# Editing a minibinder against MIX23

The target is protein MIX23 from Hexapoda, or possibly one domain of it. The binding site is a helical surface where leucine, isoleucine and alanine side chains lie among polar and charged residues, many of them positive.

Target sequence: MICPDFLEFQDILKKMRTLDDKIVYALNTSIPTESFHNKVNATAACQDLYSQIQKGHSEREKVIKNCILVTAESVKKLKTNKEEKPDDYEVIKNLKAEQRKLRLLQTELSVEEVIKEKTNKVFTESCRSYFKPDNL

Starting minibinder, 76 residues: GVDLTGMTAEQKMRLGIRRYEDVIRLLRRRGDDAGEDELDDAFVDAIVAYVAAKSDDDPAFIAALREFYRIAERLA

Backbone model:
């Protein structure tokens, strides 16, 4: 799993997060609000959208967490280097840069939670009459 | 102290991030470079423990997060 520099990683996340926009659009346009005429179709659509939500959210969280772990390992190595060369400017600079990257990645995980909460709320509001997933 | 009872691991970490941002801003305003380094070290440990946590109440994660809050409170 690749963990590029933060700006490139953030751009990758933006592209992956367009899934939620597509899901919300589908929920708003494909799930009936007042009629039971197409209940079977609505139930099937809700089940498919739920599956897409769970898969997409799991994949993004995994990508972010893996990048955090890679960056945290880099921080540990740089801390060891700093102990060996405490006055080395380049080691200190690289350590601070990696620590900053790690904090930015953790912030992206928090942003991910807000996005997931929003998508799940729209799903529940649109699909509660057709499909009630386990919330475990 | 902060009461973490009943929170998911994600909610616990979200509170930790907010506390980190508040305290690091204060330390930067004071020019306390050693305090910033100490807070950063504790926060990195909490992040790693969070990512490795196997449950909402993973003991290693709770311990790392409590240590982070202890340090944050002392430095604030």
């Amino acid at each position: 799993m690749i963990c590029p520099d933060f700006l490139e990683f953030q751009d990758i996340l933006k592209k992956m997060r367009t899934l939620d926009d597509k899901i919300v659009y589908a929920l708003n346009t494909s799930i009936p609000t007042e009629s039971f005429h197409n209940k079977v179709n609505a139930t099937a659509a809700c089940q498919d959208l739920y599956s897409q939500i769970q898969k997409g959210h799991s994949e993004r969280e995994k990508v972010i967490k893996n990048c955090i772990l890679v960056t945290a390992e880099s921080v540990k190595k740089l801390k060891t280097n700093k102990e060996e060369k405490p006055d080395d400017y380049e080691v200190i600079k690289n350590l601070k840069a990696e620590q900053r990257k790690l904090r930015l990645l953790q912030t992206e995980l928090s942003v991910e939670e807000v996005i997931k909460e929003k998508t799940n709320k729209v799903f529940t509001e649109s699909c509660r009459s057709y499909f009630k997933p386990d919330n475990l | 102290g902060v009461d973490l009872t009943g929170m998911t691991a994600e909610q616990k970490m979200r509170l930790g991030i907010r506390r980190y941002e508040d305290v690091i801003r204060l330390l930067r305003r004071r020019g306390d470079d050693a305090g910033e380094d100490e807070l950063d070290d504790a926060f990195v440990d909490a992040i790693v423990a969070y990512v490795a946590a196997k449950s909402d109440d993973d003991p290693a994660f709770i311990a790392a997060l409590r240590e982070f809050y202890r340090i944050a409170e002392r430095l604030a």

Every structure and every verdict on binding here comes from computation, not measurement.

The binder meets the target with its helices 1 and 2. The designs form a ranked series of variants, each made from and compared with the template, meaning the best design so far. Edits are always to the binder, and target residues are identified as such.

## Design 1: Y20->L, D40->K, F43->R

Problem: Good or bad for predicted binding: Y20->L, D40->K and F43->R?

Solution: Bad. In the template, all three positions meet target R103: Y20 on helix 1 packs against it and forms a hydrogen bond, while on helix 2 D40 makes a salt bridge and F43 rests against it. The variant has no reliable bound model. Two new positive charges beside an arginine probably repel it, though the edits cannot be judged separately. The template stays.

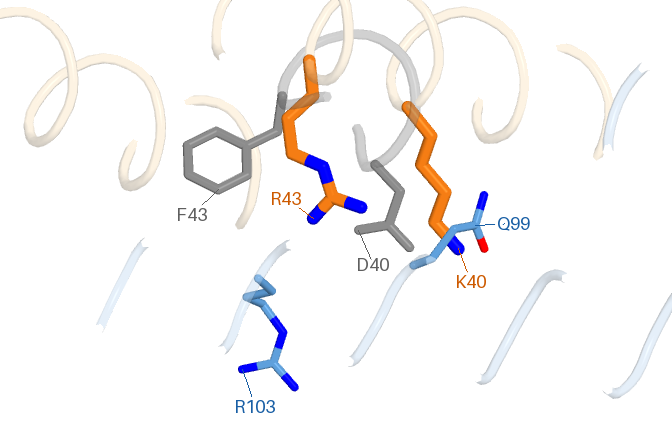
F43->R and D40->K near target Q99 and R103, with old side chains in gray, new ones in orange and target residues in blue. Only one of the repeated predictions is pictured each time, with dashes for its possible hydrogen bonds; the text goes by what most predictions agree on, which may be fewer bonds.

## Design 2: E10->N, R14->H, R28->Y

Problem: Is predicted binding worse or better with E10->N, R14->H and R28->Y?

Solution: Worse. On helix 1, E10 lies against target E113, R14 grazes target E113 and E117, and R28 sits near target R103. Removing two like-charge pairings looks helpful, yet the variant cannot be placed with confidence. The contacts do not explain the loss, and the edits are dropped.

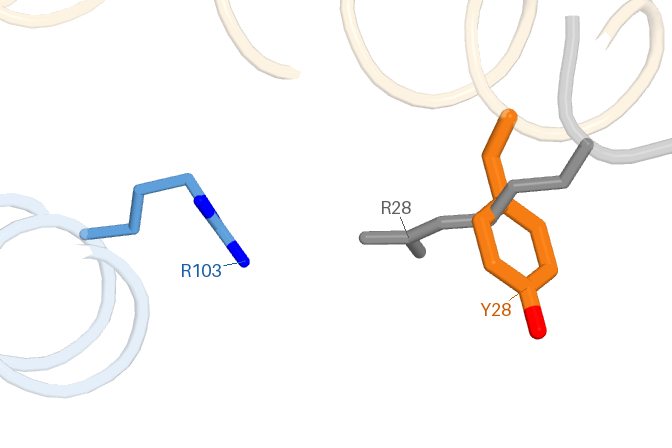
R28->Y beside target R103, with the variant laid onto the template's pose.

## Design 3: R14->Y, D41->E, V51->F

Problem: Which label fits the predicted effect of R14->Y, D41->E and V51->F: beneficial, detrimental or neutral?

Solution: Detrimental. R14 is peripheral, but on helix 2 D41 forms a salt bridge with target K79, and V51 nestles against target K65, I68 and L69. No dependable pose emerges for the variant, so it is unclear which edit is responsible. None is kept.

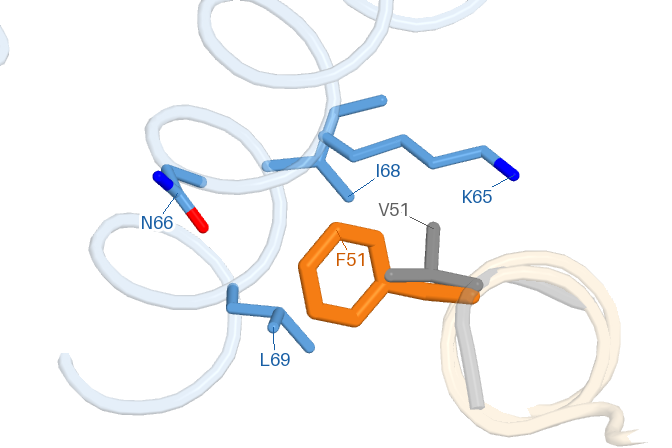
V51->F among target K65, N66, I68 and L69, with the variant laid onto the template's pose.

## Design 4: Y20->E

Problem: How would you characterise the impact of Y20->E on the modelled bound state?

Solution: It is destabilised, and the template stays. Glutamate could in principle pair with target R103, but no convincing complex forms in the model. In this template, a negative charge apparently cannot replace the reach, ring packing and hydrogen bond of tyrosine.

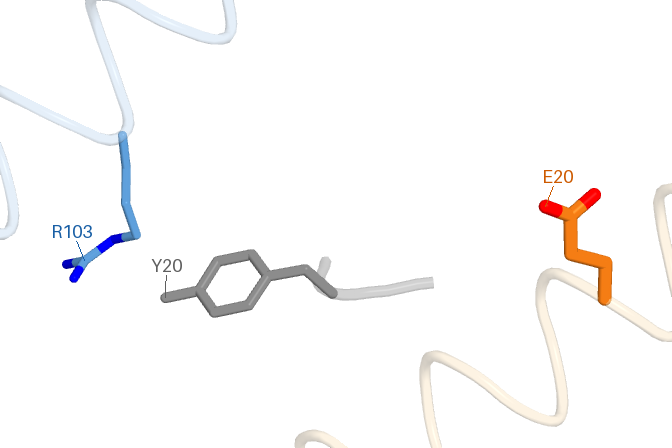
Y20->E beside target R103, with the variant laid onto the template's pose.

## Design 5: E10->F

Problem: Is E10->F expected to make this a weaker binder?

Solution: Yes, weaker. The edit removes a negative charge beside target E113, but leaves the binder's placement uncertain. A large hydrophobic ring may be a poor match for this charged edge of the site. E10 stays.

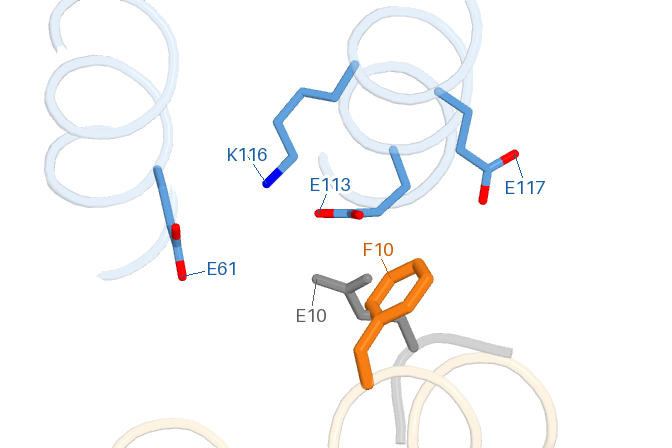
E10->F near target E61, E113, K116 and E117.

## Design 6: E10->S, R14->E, V48->L

Problem: Good or bad for predicted binding: E10->S, R14->E and V48->L?

Solution: Neither good nor bad. S10 still contacts target E113, while E14 gives up the arginine's faint contact with target E113 and E117. On helix 2, L48 settles against target A72, which valine only brushes. These changes may be minor or may cancel out. The template stays.

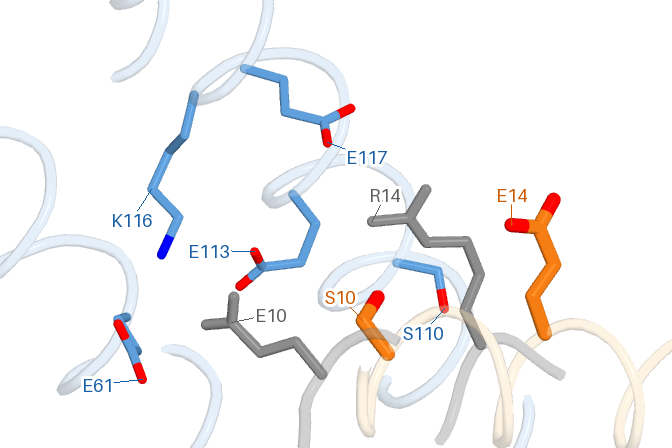
E10->S and R14->E near target E61, S110, E113, K116 and E117.

## Design 7: I17->V, V48->W, Y50->R

Problem: Is predicted binding worse or better with I17->V, V48->W and Y50->R?

Solution: Neither; it is about the same. V17 on helix 1 keeps the contact with target Q106, and W48 spreads across target A72 and K76. R50 on helix 2 trades packing against target L109 for a positive charge near target K65. Elsewhere, binder V44 reaches target Q99 and binder D45 pairs with target K79, while binder E10 and V51 lose target E113 and K65, respectively. Gains plausibly offset losses, and nothing is carried forward.

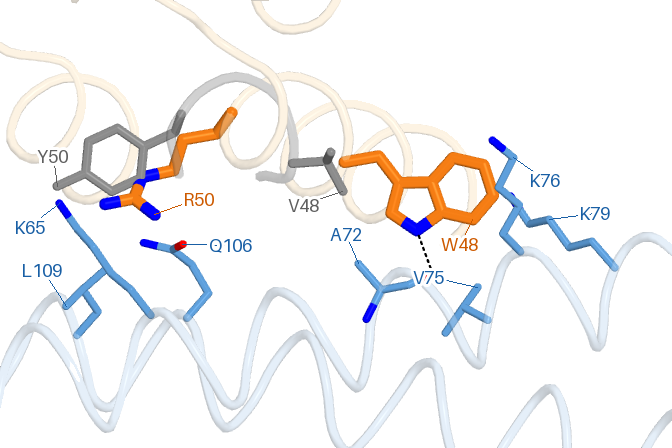
V48->W and Y50->R with target residues including K65, A72, K76 and L109.

## Design 8: V51->W

Problem: Is V51->W predicted to be beneficial, detrimental or neutral?

Solution: Beneficial, by a large margin. Tryptophan keeps valine's contacts with target K65, I68 and L69, extends to target L109 and forms a hydrogen bond with target Q106. Its broad ring probably covers this largely hydrophobic patch more fully, while the ring NH offers a donor that valine lacks.

Other contacts shift too. Binder D40 and V44 now press against target R103, V44 gains target Q99 and loses target L102, and binder E10 no longer packs against target E113. This design becomes the template.

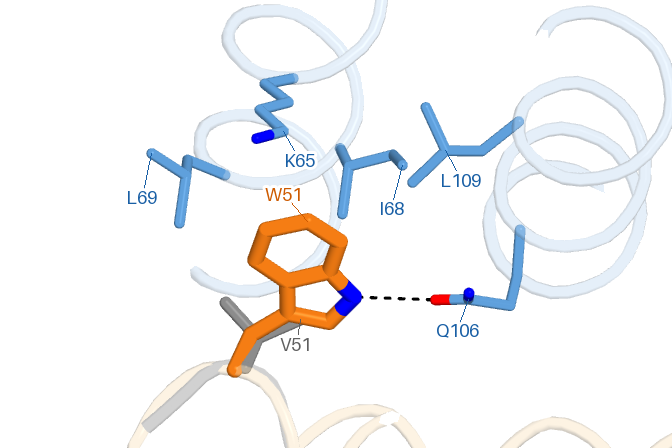
V51->W among target K65, I68, L69, Q106 and L109, with the old binder laid onto the new pose.

## Design 9: Y20->Q

Problem: What does Y20->Q do to the modelled bound state?

Solution: It destabilises it. Glutamine only skims target R103, without tyrosine's packing or hydrogen bond, and binder D40 and V44 also stop packing against that arginine. In this template, Y20 seems to help hold the arginine against helix 2. The edit is dropped.

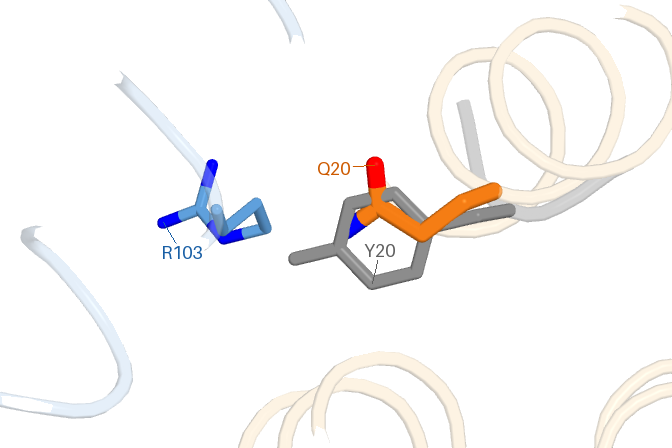
Y20->Q beside target R103.

## Design 10: Y20->F

Problem: Does Y20->F make this a weaker binder in the prediction?

Solution: Yes, weaker. Phenylalanine still lies against target R103 but has no hydroxyl for the hydrogen bond, and binder V44 loses its contact with that residue. This suggests that the ring alone is not enough in the current template. Y20 stays.

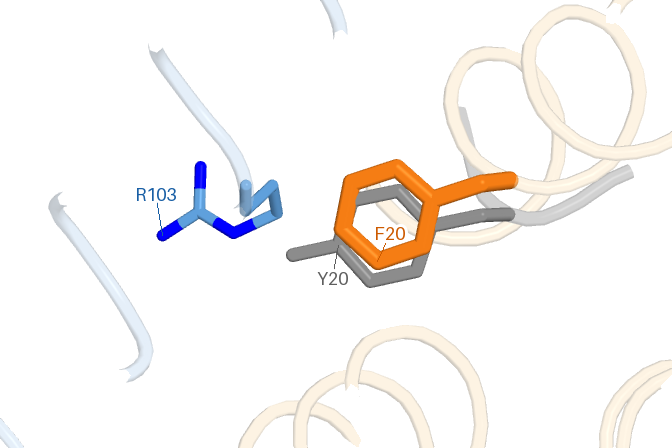
Y20->F beside target R103.

## Design 11: D40->N

Problem: Good or bad for predicted binding: D40->N?

Solution: Good. Asparagine keeps the packing against target R103 and replaces the salt bridge with a hydrogen bond. Binder R14 also gains a salt bridge with target E113. A neutral amide costs less to shield from water than a carboxylate, which may suit this crowded spot, although the distant new pairing could contribute as well. N40 joins W51 in the template.

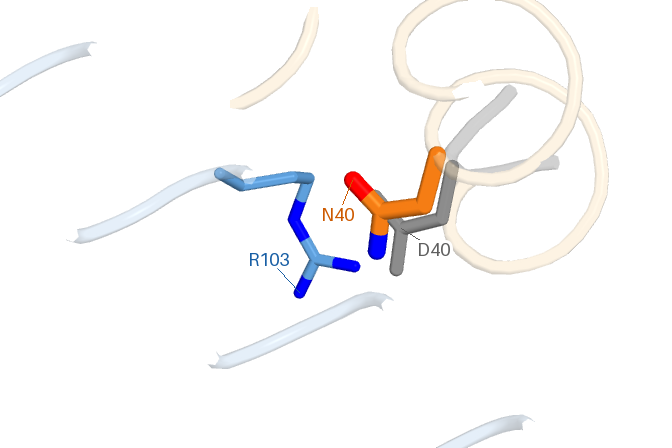
D40->N beside target R103.

## Design 12: D41->E, F43->Y, A52->E

Problem: Is predicted binding worse or better with D41->E, F43->Y and A52->E?

Solution: Better. All three lie on helix 2. E41 preserves the salt bridge with target K79 and a hydrogen bond with target Q99, and Y43 preserves the packing against target R103. Where A52 has no steady partner, E52 lies along target K76 and forms a salt bridge with it, despite the like charge of target E73 nearby. Binder Y20 meanwhile loses its hydrogen bond to target R103.

The new salt bridge is a plausible source of the gain, but no variant isolates it. All three edits enter the template.

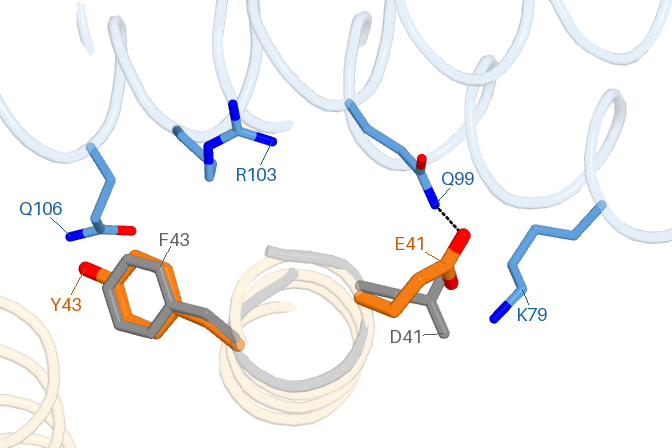
D41->E and F43->Y with target K79, Q99, R103 and Q106.

## Design 13: D45->E, W51->Y, E52->W

Problem: Which label fits the predicted effect of D45->E, W51->Y and E52->W: beneficial, detrimental or neutral?

Solution: Strongly detrimental. On the template's helix 2, D45 pairs with target K79, E52 pairs with target K76, and W51 spans the patch from target I68 to L109. The variant yields no trustworthy pose. Shrinking the ring at 51 while removing the charge at 52 probably disturbs neighbouring anchors, but each edit's share is unknown. The template stays.

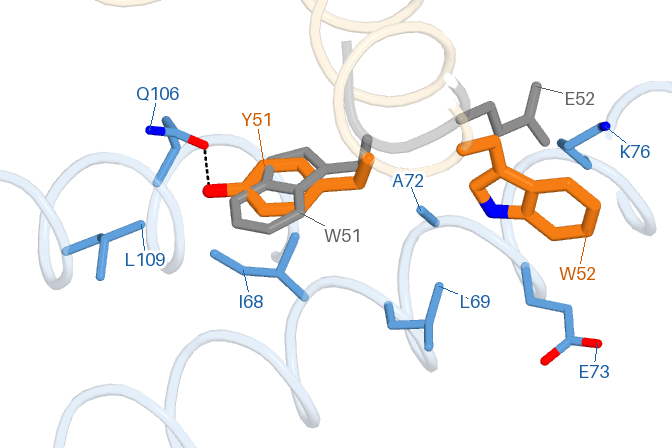
W51->Y and E52->W with target I68, L69, A72, E73, K76, Q106 and L109.

## Design 14: A9->K

Problem: How would you characterise the impact of A9->K on the modelled bound state?

Solution: It is essentially unaltered. Neither alanine nor lysine makes a lasting target contact from this helix 1 position, so the added charge presumably has little to act on. The edit is not kept.

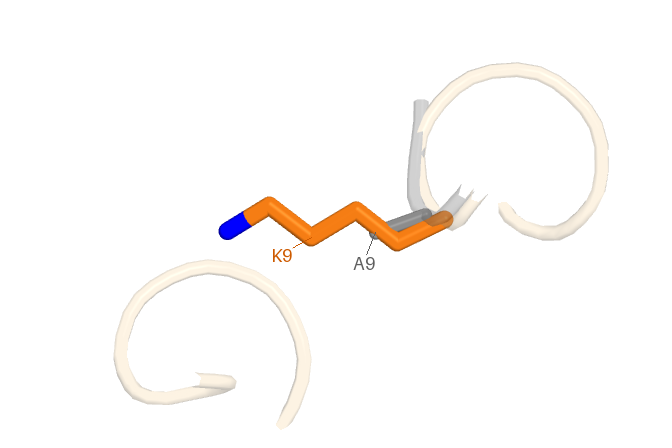
A9->K, with no target residue close enough to be drawn.

## Design 15: Y20->Q

Problem: On the current template, is Y20->Q expected to make a weaker binder?

Solution: No, predicted binding is about unchanged. Y20 now only grazes target R103, so little is lost when glutamine makes no steady contact. In design 9, the same edit removes both packing and a hydrogen bond. Binder N40 and Y43 may now hold the arginine well enough without help, an example of how an edit's cost can depend on its neighbours. The template keeps Y20.

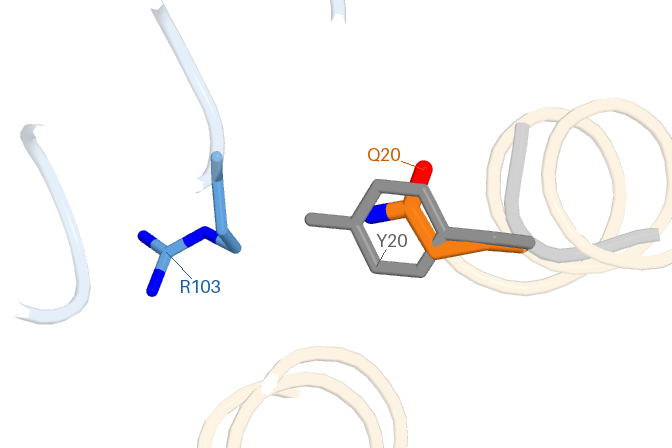
Y20->Q with target R103.

## Design 16: D37->Q

Problem: Good or bad for predicted binding: D37->Q?

Solution: Neither. On helix 2, aspartate and glutamine alike make only glancing contact with target K96, so the negative charge appears to contribute little. The template stays.

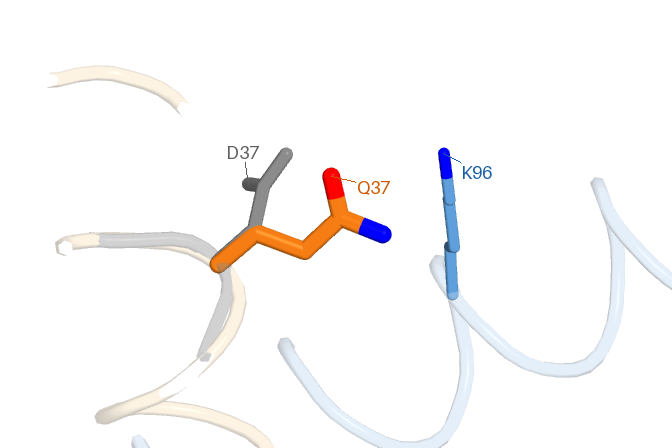
D37->Q near target K96.

## Design 17: I47->D

Problem: Is predicted binding worse or better with I47->D?

Solution: Much worse. I47 on helix 2 sits against target L102 and Q106, in the middle of the interface. With aspartate, the binder adopts a different pose in which position 47 merely brushes target K65. Losing hydrophobic packing and burying a charge beside a leucine likely make the original pose too costly. I47 stays.

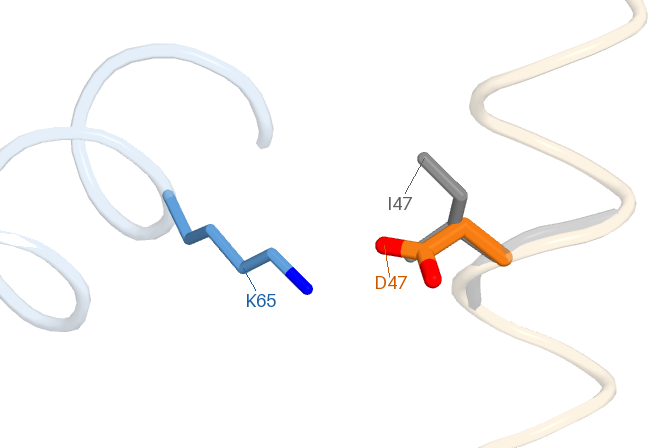
I47->D with target K65, with the old binder laid onto the new pose.

## Design 18: N40->Q, Y43->D, W51->S

Problem: Are N40->Q, Y43->D and W51->S together predicted to be beneficial, detrimental or neutral?

Solution: Detrimental, and heavily so. N40 and Y43 both lie against target R103, and W51 covers the hydrophobic patch while bonding to target Q106. The variant has no credible bound arrangement. Losing two aromatic rings probably strips packing from both areas, though no single edit can be blamed. None is kept.

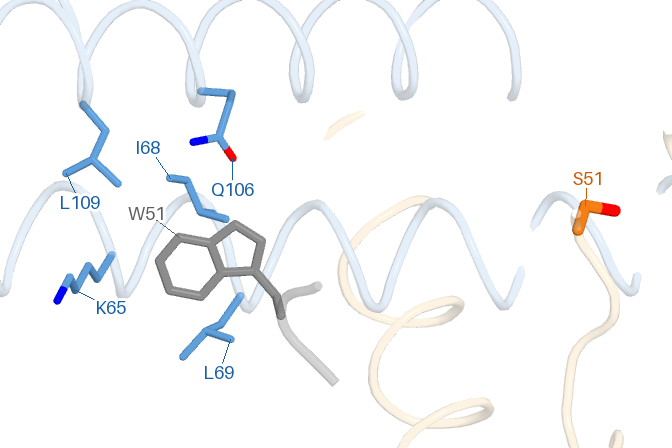
W51->S among target K65, I68, L69, Q106 and L109, with the variant laid onto the template's pose.

## The resulting binder

The best of the series is design 12, which carries D40->N, D41->E, F43->Y, V51->W and A52->E. Its predicted binding is far better than that of the start, and its interface is modelled with confidence.

Final sequence: GVDLTGMTAEQKMRLGIRRYEDVIRLLRRRGDDAGEDELNEAYVDAIVAYWEAKSDDDPAFIAALREFYRIAERLA

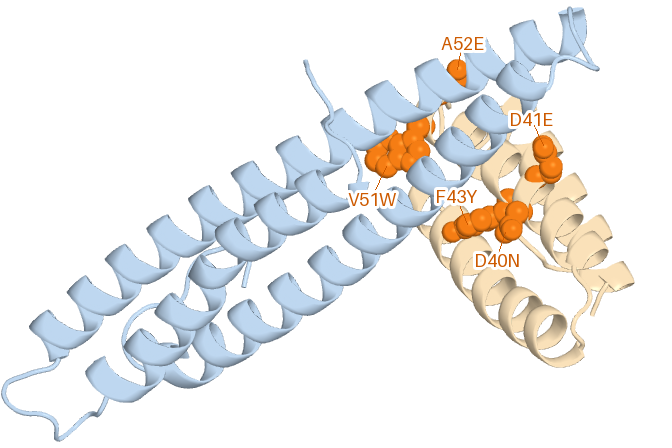
The whole final complex, with the target in pale blue, the binder in pale orange and side chains that differ from the start as orange spheres.

## What does MIX23 want from a binder?

The predictions favour an interface carried mainly by helix 2, with a hydrophobic centre. Tryptophan at binder position 51 covers target K65, I68, L69 and L109 and bonds to target Q106. Isoleucine at 47 meets target L102 and Q106, with binder I17, V44 and V48 adding further packing.

Around target R103, they favour a neutral amide at binder position 40 and designs that keep an aromatic ring at 43. Tyrosine at 20 matters in templates where it bonds to that arginine, and little once it has drawn away. The best design also sets acidic side chains at 41 and 45 against target K79, and at 52 against target K76, although none is tested alone.

The changes to avoid are a negative charge at 47, phenylalanine at 10, and combinations that put positive charges around target R103 or replace W51 with something smaller. The edits tried at the outlying binder positions 9 and 37 make little predicted difference.